Swaps at the interface of a nanobody and a putative L-PSP endoribonuclease

Our starting design was a nanobody that sat with all three of its binding loops against a putative endoribonuclease L-PSP from Enterobacterales. Every structure and every effect on binding here came from computation, with nothing measured in an experiment.

The target sequence was: MTKTSITTNKLATPAGPFPAAATFQNLAFISGQVGQDPATGKLVGDSLTEQAHQALRNLFVATEAAGGNKDTIVKINCYLLTMDDFASFNEVYKTYFEPGQCPARTCVAVYQLPLGAKVEVEAIATRDTNV

The starting nanobody, numbered sequentially rather than by an antibody scheme, was: AVQLQASGGGFVQPGGSLRLSCAASGFSLEFTLMGWFRQAPGKEREFVSSITYVGRTTNYADSVKGRFTISRDNSKNTVYLQMNSLRAEDTATYYCAKLYRRTSPSGASYWGQGTQVTVSS

Backbone model:
């Protein structure tokens, strides 16, 4: 039973010493994602909406690399710069999950995020280890 | 309404080929695991193939490996199954599905309507 670090070339190069995800048994722990364009490494725009779409898409890319998928995410933690963005974030968020299939969620405001981002998301997912 | 529409089935001689398509409406296939299953009369639905979204990692049942190829066109919200070197035992109704798990019918969240494939002389 060993931890495995997961990297992928489908995301921007990490700015620090961390993988896209770490796996242990049937669990994947997905590193926090901000709204970086995978090709440029820059935030995709200034709006919460643009950044939220990209952050969630980056999260799903990392989740797939770790052997899970969007539908196997069991917990998401969401970090906003302000709860004034909560309604806008939820409008984006709900486009990715079907009713009755949403993961558990925590959403809080924080003082600062990497790159000056307006949102960061992280997840825990199950992964296929059989076959 | 959320639907998966499978098409492209038909009658074909042994050794022939067919290409099945599965188009989604009412939801996006982005970041989803998709698969094909089949069911012959009087038998249980069995796994044929699956494909991930980003990496396009594929899995195949042993009985079809090397003969069938799953693919996806994410811009068309569509998954395909290219079936080559068809055999009589490939005769079945073929279903596409959105999956939680790569190889299990119990891991499907949506089933498409089936398309019949008949391989006979």
């Amino acid at each position: 039973m060993t931890k495995t670090s997961i990297t992928t070339n489908k995301l921007a190069t990490p700015a620090g010493p961390f993988p896209a995800a770490a796996t242990f048994q049937n669990l994947a722990f997905i590193s926090g994602q901000v709204g970086q364009d995978p090709a440029t490494g820059k935030l995709v725009g200034d709006s919460l909406t643009e950044q939220a779409h990209q952050a969630l898409r980056n999260l799903f890319v990392a989740t797939e690399a770790a052997g899970g998928n969007k539908d196997t995410i069991v917990k998401i933690n969401c970090y906003l710069l302000t709860m004034d963005d909560f309604a806008s974030f939820n409008e984006v968020y709900k486009t990715y999950f079907e009713p009755g299939q949403c993961p558990a969620r925590t959403c809080v405001a924080v003082y600062q995020l990497p790159l000056g981002a307006k949102v960061e998301v992280e997840a825990i997912a199950t992964r296929d280890t059989n076959v | 309404a959320v639907q998966l529409q499978a098409s492209g089935g038909g009658f074909v001689q042994p050794g022939g080929s067919l290409r099945l398509s599965c188009a989604a409406s009412g939801f996006s296939l982005e970041f989803t695991l998709m698969g094909w299953f089949r069911q012959a009369p009087g038998k249980e639905r069995e796994f044929v193939s699956s494909i991930t979204y980003v990496g396009r990692t594929t899995n195949y049942a042993d009985s079809v490996k090397g003969r069938f190829t799953i693919s996806r066109d994410n811009s068309k919200n569509t998954v395909y199954l290219q079936m080559n070197s068809l055999r009589a035992e490939d005769t079945a109704t073929y279903y596409c599905a959105k999956l939680y798990r790569r190889t299990s019918p119990s891991g499907a969240s949506y089933w498409g309507q089936g398309t019949q494939v008949t391989v006979s002389s």

In CDR1, Glu30 formed a salt bridge with the target's Arg57, and Phe31 lay against target residues Arg57, Phe60 and Lys70. CDR2 gathered around Glu64 on a target helix, offering it backbone hydrogen bonds from Tyr53, Val54 and Gly55. In CDR3, Lys98 paired with the target's Asp71 and Glu98, Tyr100 met the target's Asn69 and Asp71, and Arg102 reached the target's Asp128. Each design was compared with the best one so far, which we will call the incumbent.

We begin with Y100L in CDR3, which scored above the starting design. Tyr100 had rested on the target's Asp71 and made a backbone hydrogen bond to its Asn69. Leucine gave up that bond but touched both Asp71 and Thr72 of the target, while the binder's Phe31 gained a backbone-to-backbone hydrogen bond with target Lys70. The smaller side chain may have let the nanobody settle more closely. This design became the incumbent.

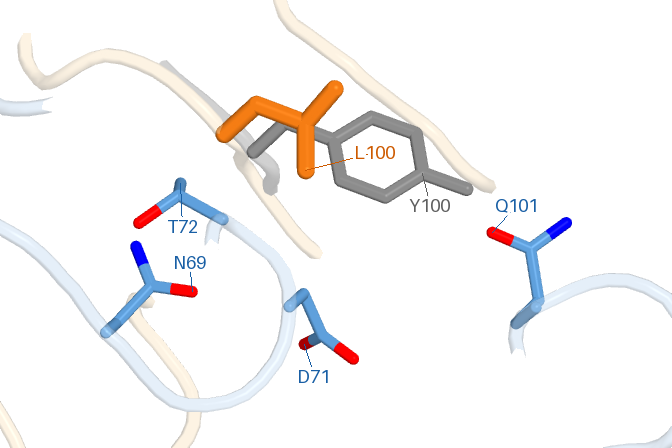
Y100L is shown near target Asn69, Asp71, Thr72 and Gln101, with the old side chain gray, the new one orange and target residues blue. Here and below, any dashes link polar atoms that lie close in one sampled model; the text counts only contacts that most of the models share.

The next design combined T52N, V54I and R101F, and it ranked lower than the incumbent. Asn52 and Ile54 kept the same target partners as their predecessors. Phe101 spread over the target's Thr72, Arg127 and Asp128, where arginine had only grazed Asp128, and the Leu100 backbone bonded to target Asn69. The contacts therefore did not explain the loss, and no single swap could take the blame.

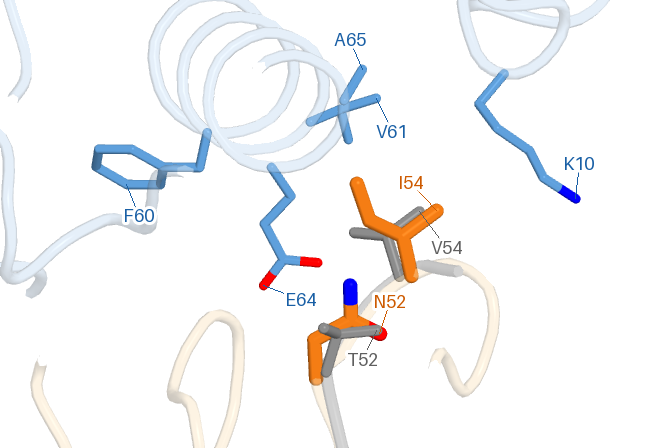
V54I and T52N are shown with target Lys10, Phe60, Val61, Glu64 and Ala65.

With V54Y in CDR2, predicted binding was far weaker. Val54 had nestled among the target's Lys10, Val61 and Glu64, a good setting for a short, branched, nonpolar side chain. The tyrosine design could not be placed reliably on the target, so we have no new contacts to read, but the ring was plausibly too large for that space.

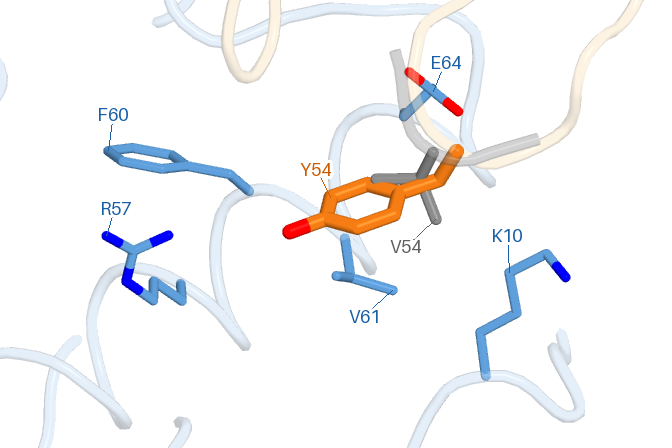
V54Y is shown with target Lys10, Arg57, Phe60, Val61 and Glu64.

Over in CDR1, F31H came out far behind in the prediction. Phe31 had leaned on the target's Phe60, Arg57 and Lys70; remember that arginine and lysine have long carbon stems that can cradle a ring. Histidine gave no trustworthy complex, perhaps because its ring is smaller and more polar.

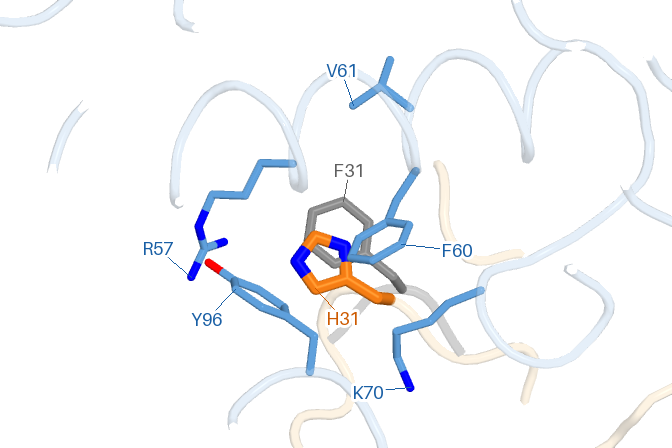
F31H is laid onto the earlier design's pose, beside target Arg57, Phe60, Val61, Lys70 and Tyr96.

At the same position, F31L scored far below the incumbent, and its placement on the target was uncertain. Leucine is nonpolar, so polarity alone could not account for both results. Taken together, they suggested that the patch around the target's Phe60 called for the size and flat face of phenylalanine.

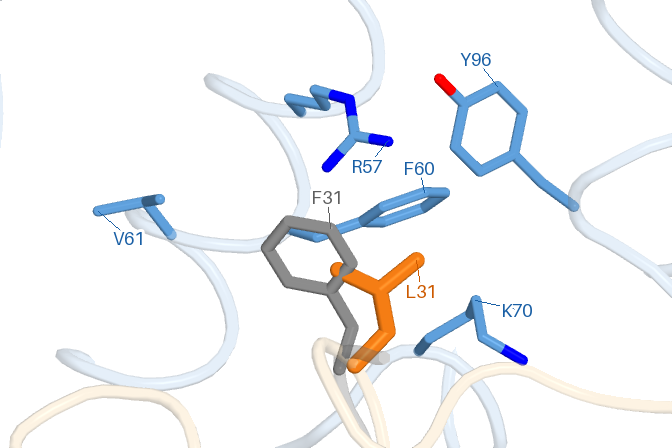
F31L is laid onto the earlier design's pose, beside target Arg57, Phe60, Val61, Lys70 and Tyr96.

Two residues along, L33Y was predicted to be strongly deleterious. Leu33 had only brushed the target's Asn69, so there was little direct contact to lose, yet the tyrosine design had no dependable binding arrangement. The contacts left this result unexplained.

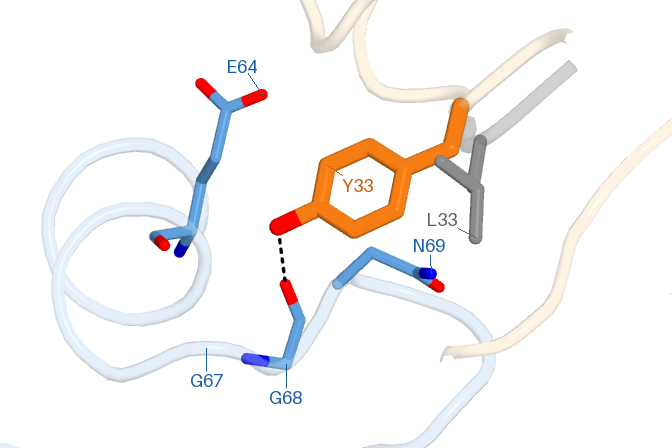
L33Y is shown with target Glu64, Gly67, Gly68 and Asn69.

The CDR2 swap Y53V ranked far lower. Tyr53 had held the target's Glu64 through its backbone, which valine could in principle also do, but no convincing complex emerged. One reading is that the aromatic side chain helped shape the loop, and that valine, which branches close to the backbone, favored another shape.

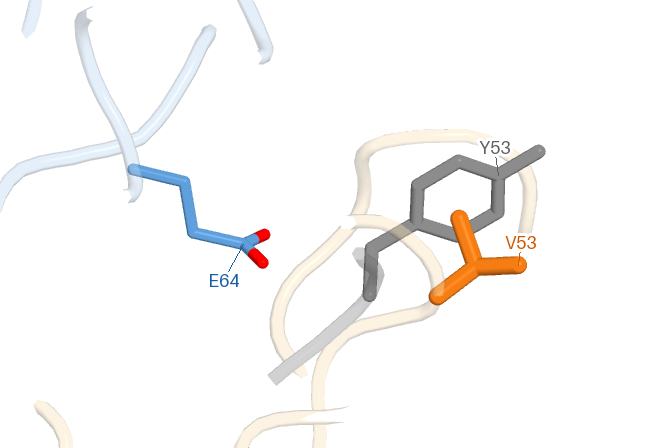
Y53V is shown beside target Glu64.

A design carrying T32S, G55D and R101L, one swap in each loop, came out ahead in the prediction. Ser32 made a hydrogen bond to the target's Asp71, which threonine had scarcely reached. Asp55 kept the backbone bond to target Glu64 and added a salt bridge with target Lys10, although it brought its own negative charge close to that glutamate. Leu101 rested on target Asp128 more fully than arginine had.

Elsewhere, the binder's Thr52 gained a hydrogen bond to target Glu64, Lys98 settled against target Asp71, and the Leu100 backbone bonded to target Asn69. The benefit could not be assigned to one swap, and all three were carried forward in the new incumbent.

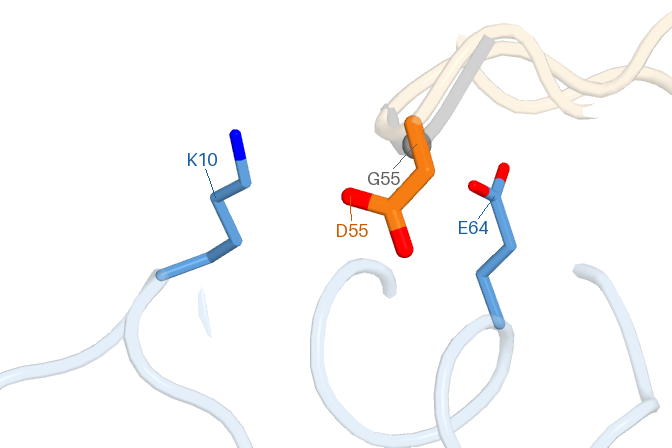
G55D is shown with target Lys10 and Glu64.

Position 55 then changed again, with D55F, and predicted binding was stronger. The salt bridge with the target's Lys10 disappeared, but so did the like charge beside its Glu64. Phenylalanine kept the backbone hydrogen bond and lay across target Lys10, Glu64 and Ala65, while the binder's Leu101 picked up contact with target Thr72. Covering this surface and easing the repulsion were apparently worth more than the charge pair. This design took over as the incumbent.

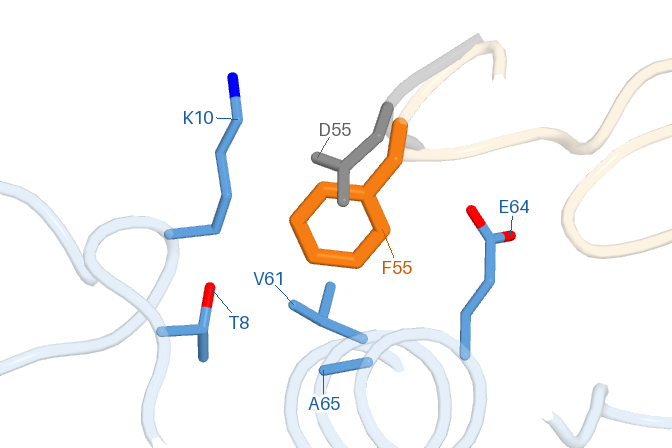
D55F is shown with target Thr8, Lys10, Val61, Glu64 and Ala65.

Together, Y53F, F55D and L101G scored far below that incumbent, and the complex could not be modelled with confidence. The swaps removed the hydroxyl of Tyr53, the ring at position 55, and a leucine that had covered the target's Thr72, Thr126, Arg127 and Asp128. We had already seen aspartate trail phenylalanine at 55, but each swap's share of this large drop remained unknown.

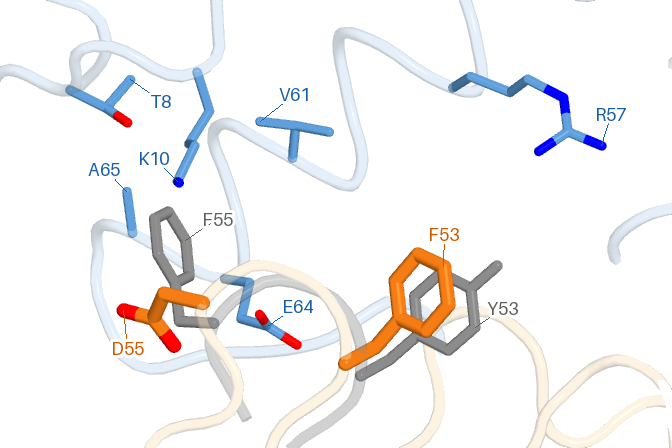
F55D and Y53F are shown with target Thr8, Lys10, Arg57, Val61, Glu64 and Ala65.

On its own, S32T was predicted to be roughly neutral. The serine's hydrogen bond to the target's Asp71 was lost, and threonine made only glancing contact with target Lys70 and Asp71. That bond seemed to contribute little here, hinting that the earlier three-swap gain owed more to positions 55 or 101. The incumbent kept Ser32.

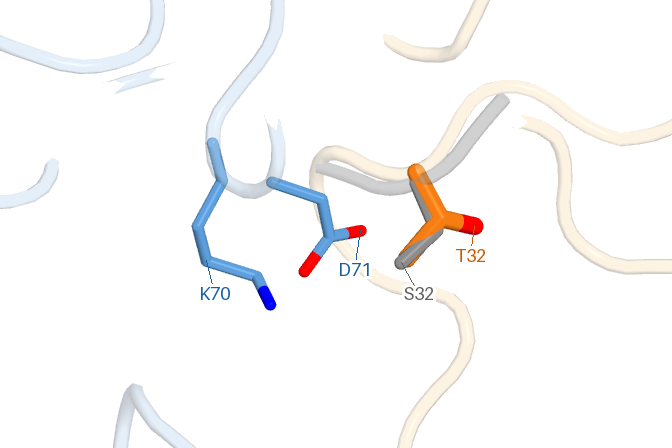
S32T is shown with target Lys70 and Asp71.

The CDR1 swap E30R ranked lower. Glu30 had formed a salt bridge with the target's Arg57, and arginine put a positive charge beside that same positive residue. Trading attraction for repulsion was the likely cause, though the cost was smaller than that of changing the binder's neighboring Phe31.

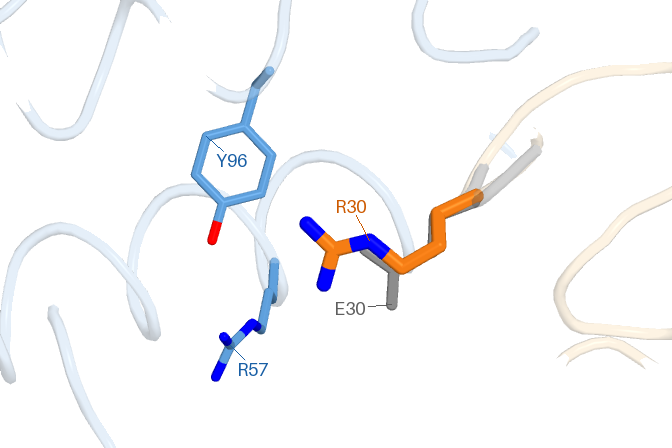
E30R is shown with target Arg57 and Tyr96.

When L100Y restored the starting residue, the design came out behind in the prediction. Tyrosine stayed on the target's Asp71 and made a backbone hydrogen bond to its Asn69, and the binder's Val54 regained contact with target Lys10. Next door, however, Leu101 lost its hold on target Thr72, Arg127 and Asp128. The larger ring may have displaced its neighbor. Leucine had now been preferred at position 100 in two different backgrounds.

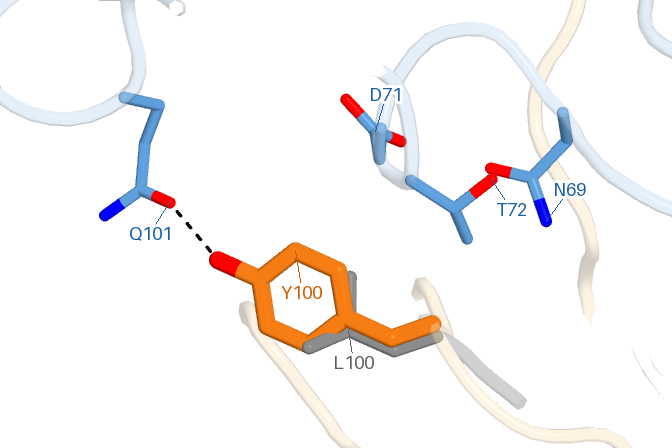
L100Y is shown with target Asn69, Asp71, Thr72 and Gln101.

L33Y then came up on the current incumbent and scored about level with it. Where leucine had hardly met the target, tyrosine lay against target Glu64 and Asn69 and hydrogen-bonded to the backbone of target Gly68. The binder's Tyr53 also gained contacts with target Phe60 and Glu64. In exchange, Phe31 lost its backbone bond with target Lys70, Val54 came away from target Glu64, and Leu101 left target Thr72.

Gains and losses seemed to cancel, and the incumbent stayed. Notice that this very swap had ranked far lower before positions 32, 55 and 101 changed, so its effect depended on the rest of the binder.

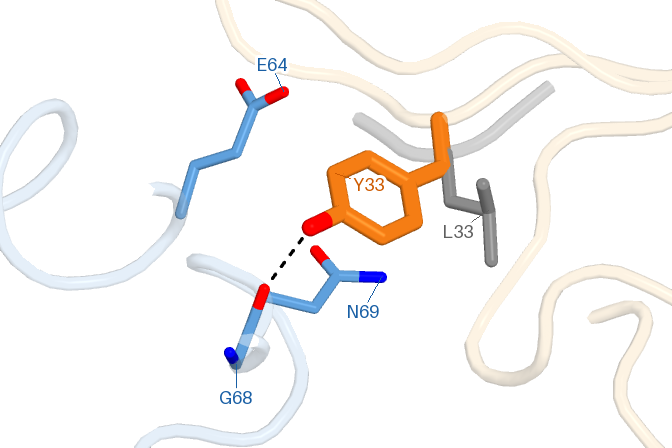
L33Y is shown with target Glu64, Gly68 and Asn69.

Back in CDR2, V54S made predicted binding much weaker. Valine had sat against the target's Val61 and Glu64, whereas the serine design found no reliable position. A small polar side chain probably could not replace that nonpolar contact. Alongside the tyrosine result, this suggested a site sensitive to both size and chemistry.

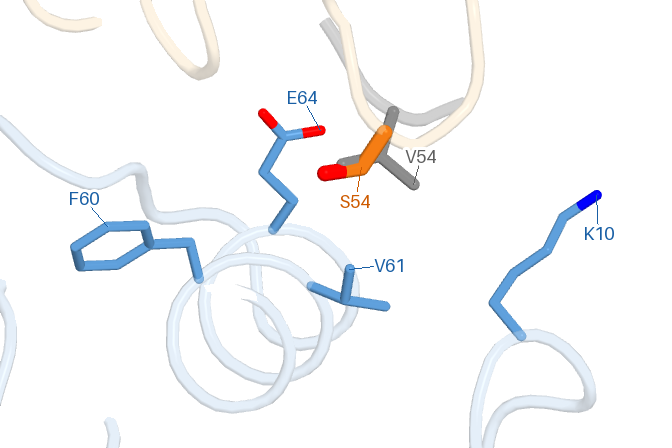
V54S is shown with target Lys10, Phe60, Val61 and Glu64.

F31Q was predicted to be highly deleterious. Flexible, polar glutamine replaced the ring that had lain on the target's Arg57, Phe60 and Lys70, and the resulting complex was too uncertain to interpret. As with histidine and leucine, the likeliest problem was the loss of a broad, nonpolar aromatic face.

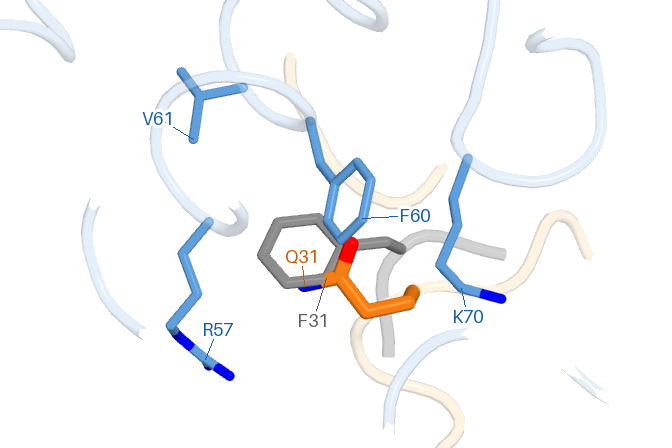
F31Q is laid onto the earlier design's pose, beside target Arg57, Phe60, Val61 and Lys70.

The combination of V54T, L101I and R102L ranked far lower and yielded no credible placement. Threonine brought a hydroxyl to where valine had met the target's Val61, isoleucine reshaped the side chain that had covered target Thr72 and Thr126 through Asp128, and leucine replaced an arginine that only skimmed target Asp128, Asn130 and Val131. Added polarity at 54 would fit the serine result, but these swaps were not tested separately.

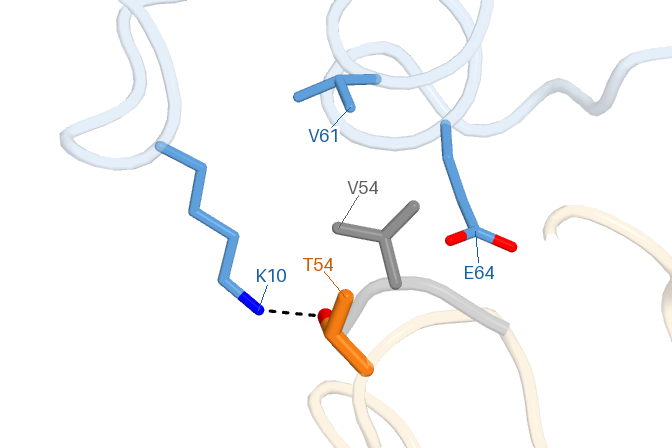
V54T is shown with target Lys10, Val61 and Glu64.

The best design overall was therefore the one produced by D55F, which differed from the start by T32S, G55F, Y100L and R101L. It scored far above the starting design, and its interface was predicted with moderate confidence.

Its sequence was: AVQLQASGGGFVQPGGSLRLSCAASGFSLEFSLMGWFRQAPGKEREFVSSITYVFRTTNYADSVKGRFTISRDNSKNTVYLQMNSLRAEDTATYYCAKLLLRTSPSGASYWGQGTQVTVSS

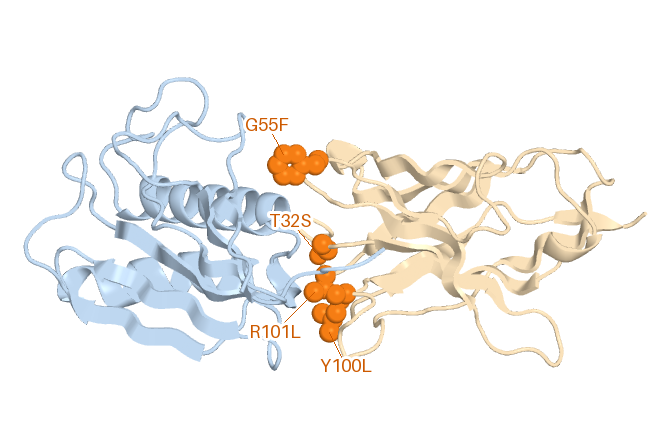
The whole final complex is shown with the target pale blue, the binder pale orange and the side chains that differ from the start as orange spheres.

So what did this target want from a binder? The predictions favored phenylalanine at binder position 31, against the target's Arg57, Phe60 and Lys70, with an acidic residue at 30 to pair with that arginine. In CDR2 they favored a backbone that hydrogen-bonded to target Glu64, carrying tyrosine at 53, a compact nonpolar valine at 54, and phenylalanine over aspartate at 55. In CDR3 they favored leucine at 100, on target Asp71 beside the salt bridge from Lys98. Leucine at 101 covered the target's Thr72 and the loop around its Asp128, although that swap was never isolated.

Serine and threonine served about equally at binder position 32, and tyrosine at 33 was tolerated in only one of two backgrounds. The things to avoid, as far as the predictions went, were a positive charge at 30, a smaller or more polar residue at 31, valine at 53, a bulky or polar side chain at 54, and tyrosine at 100.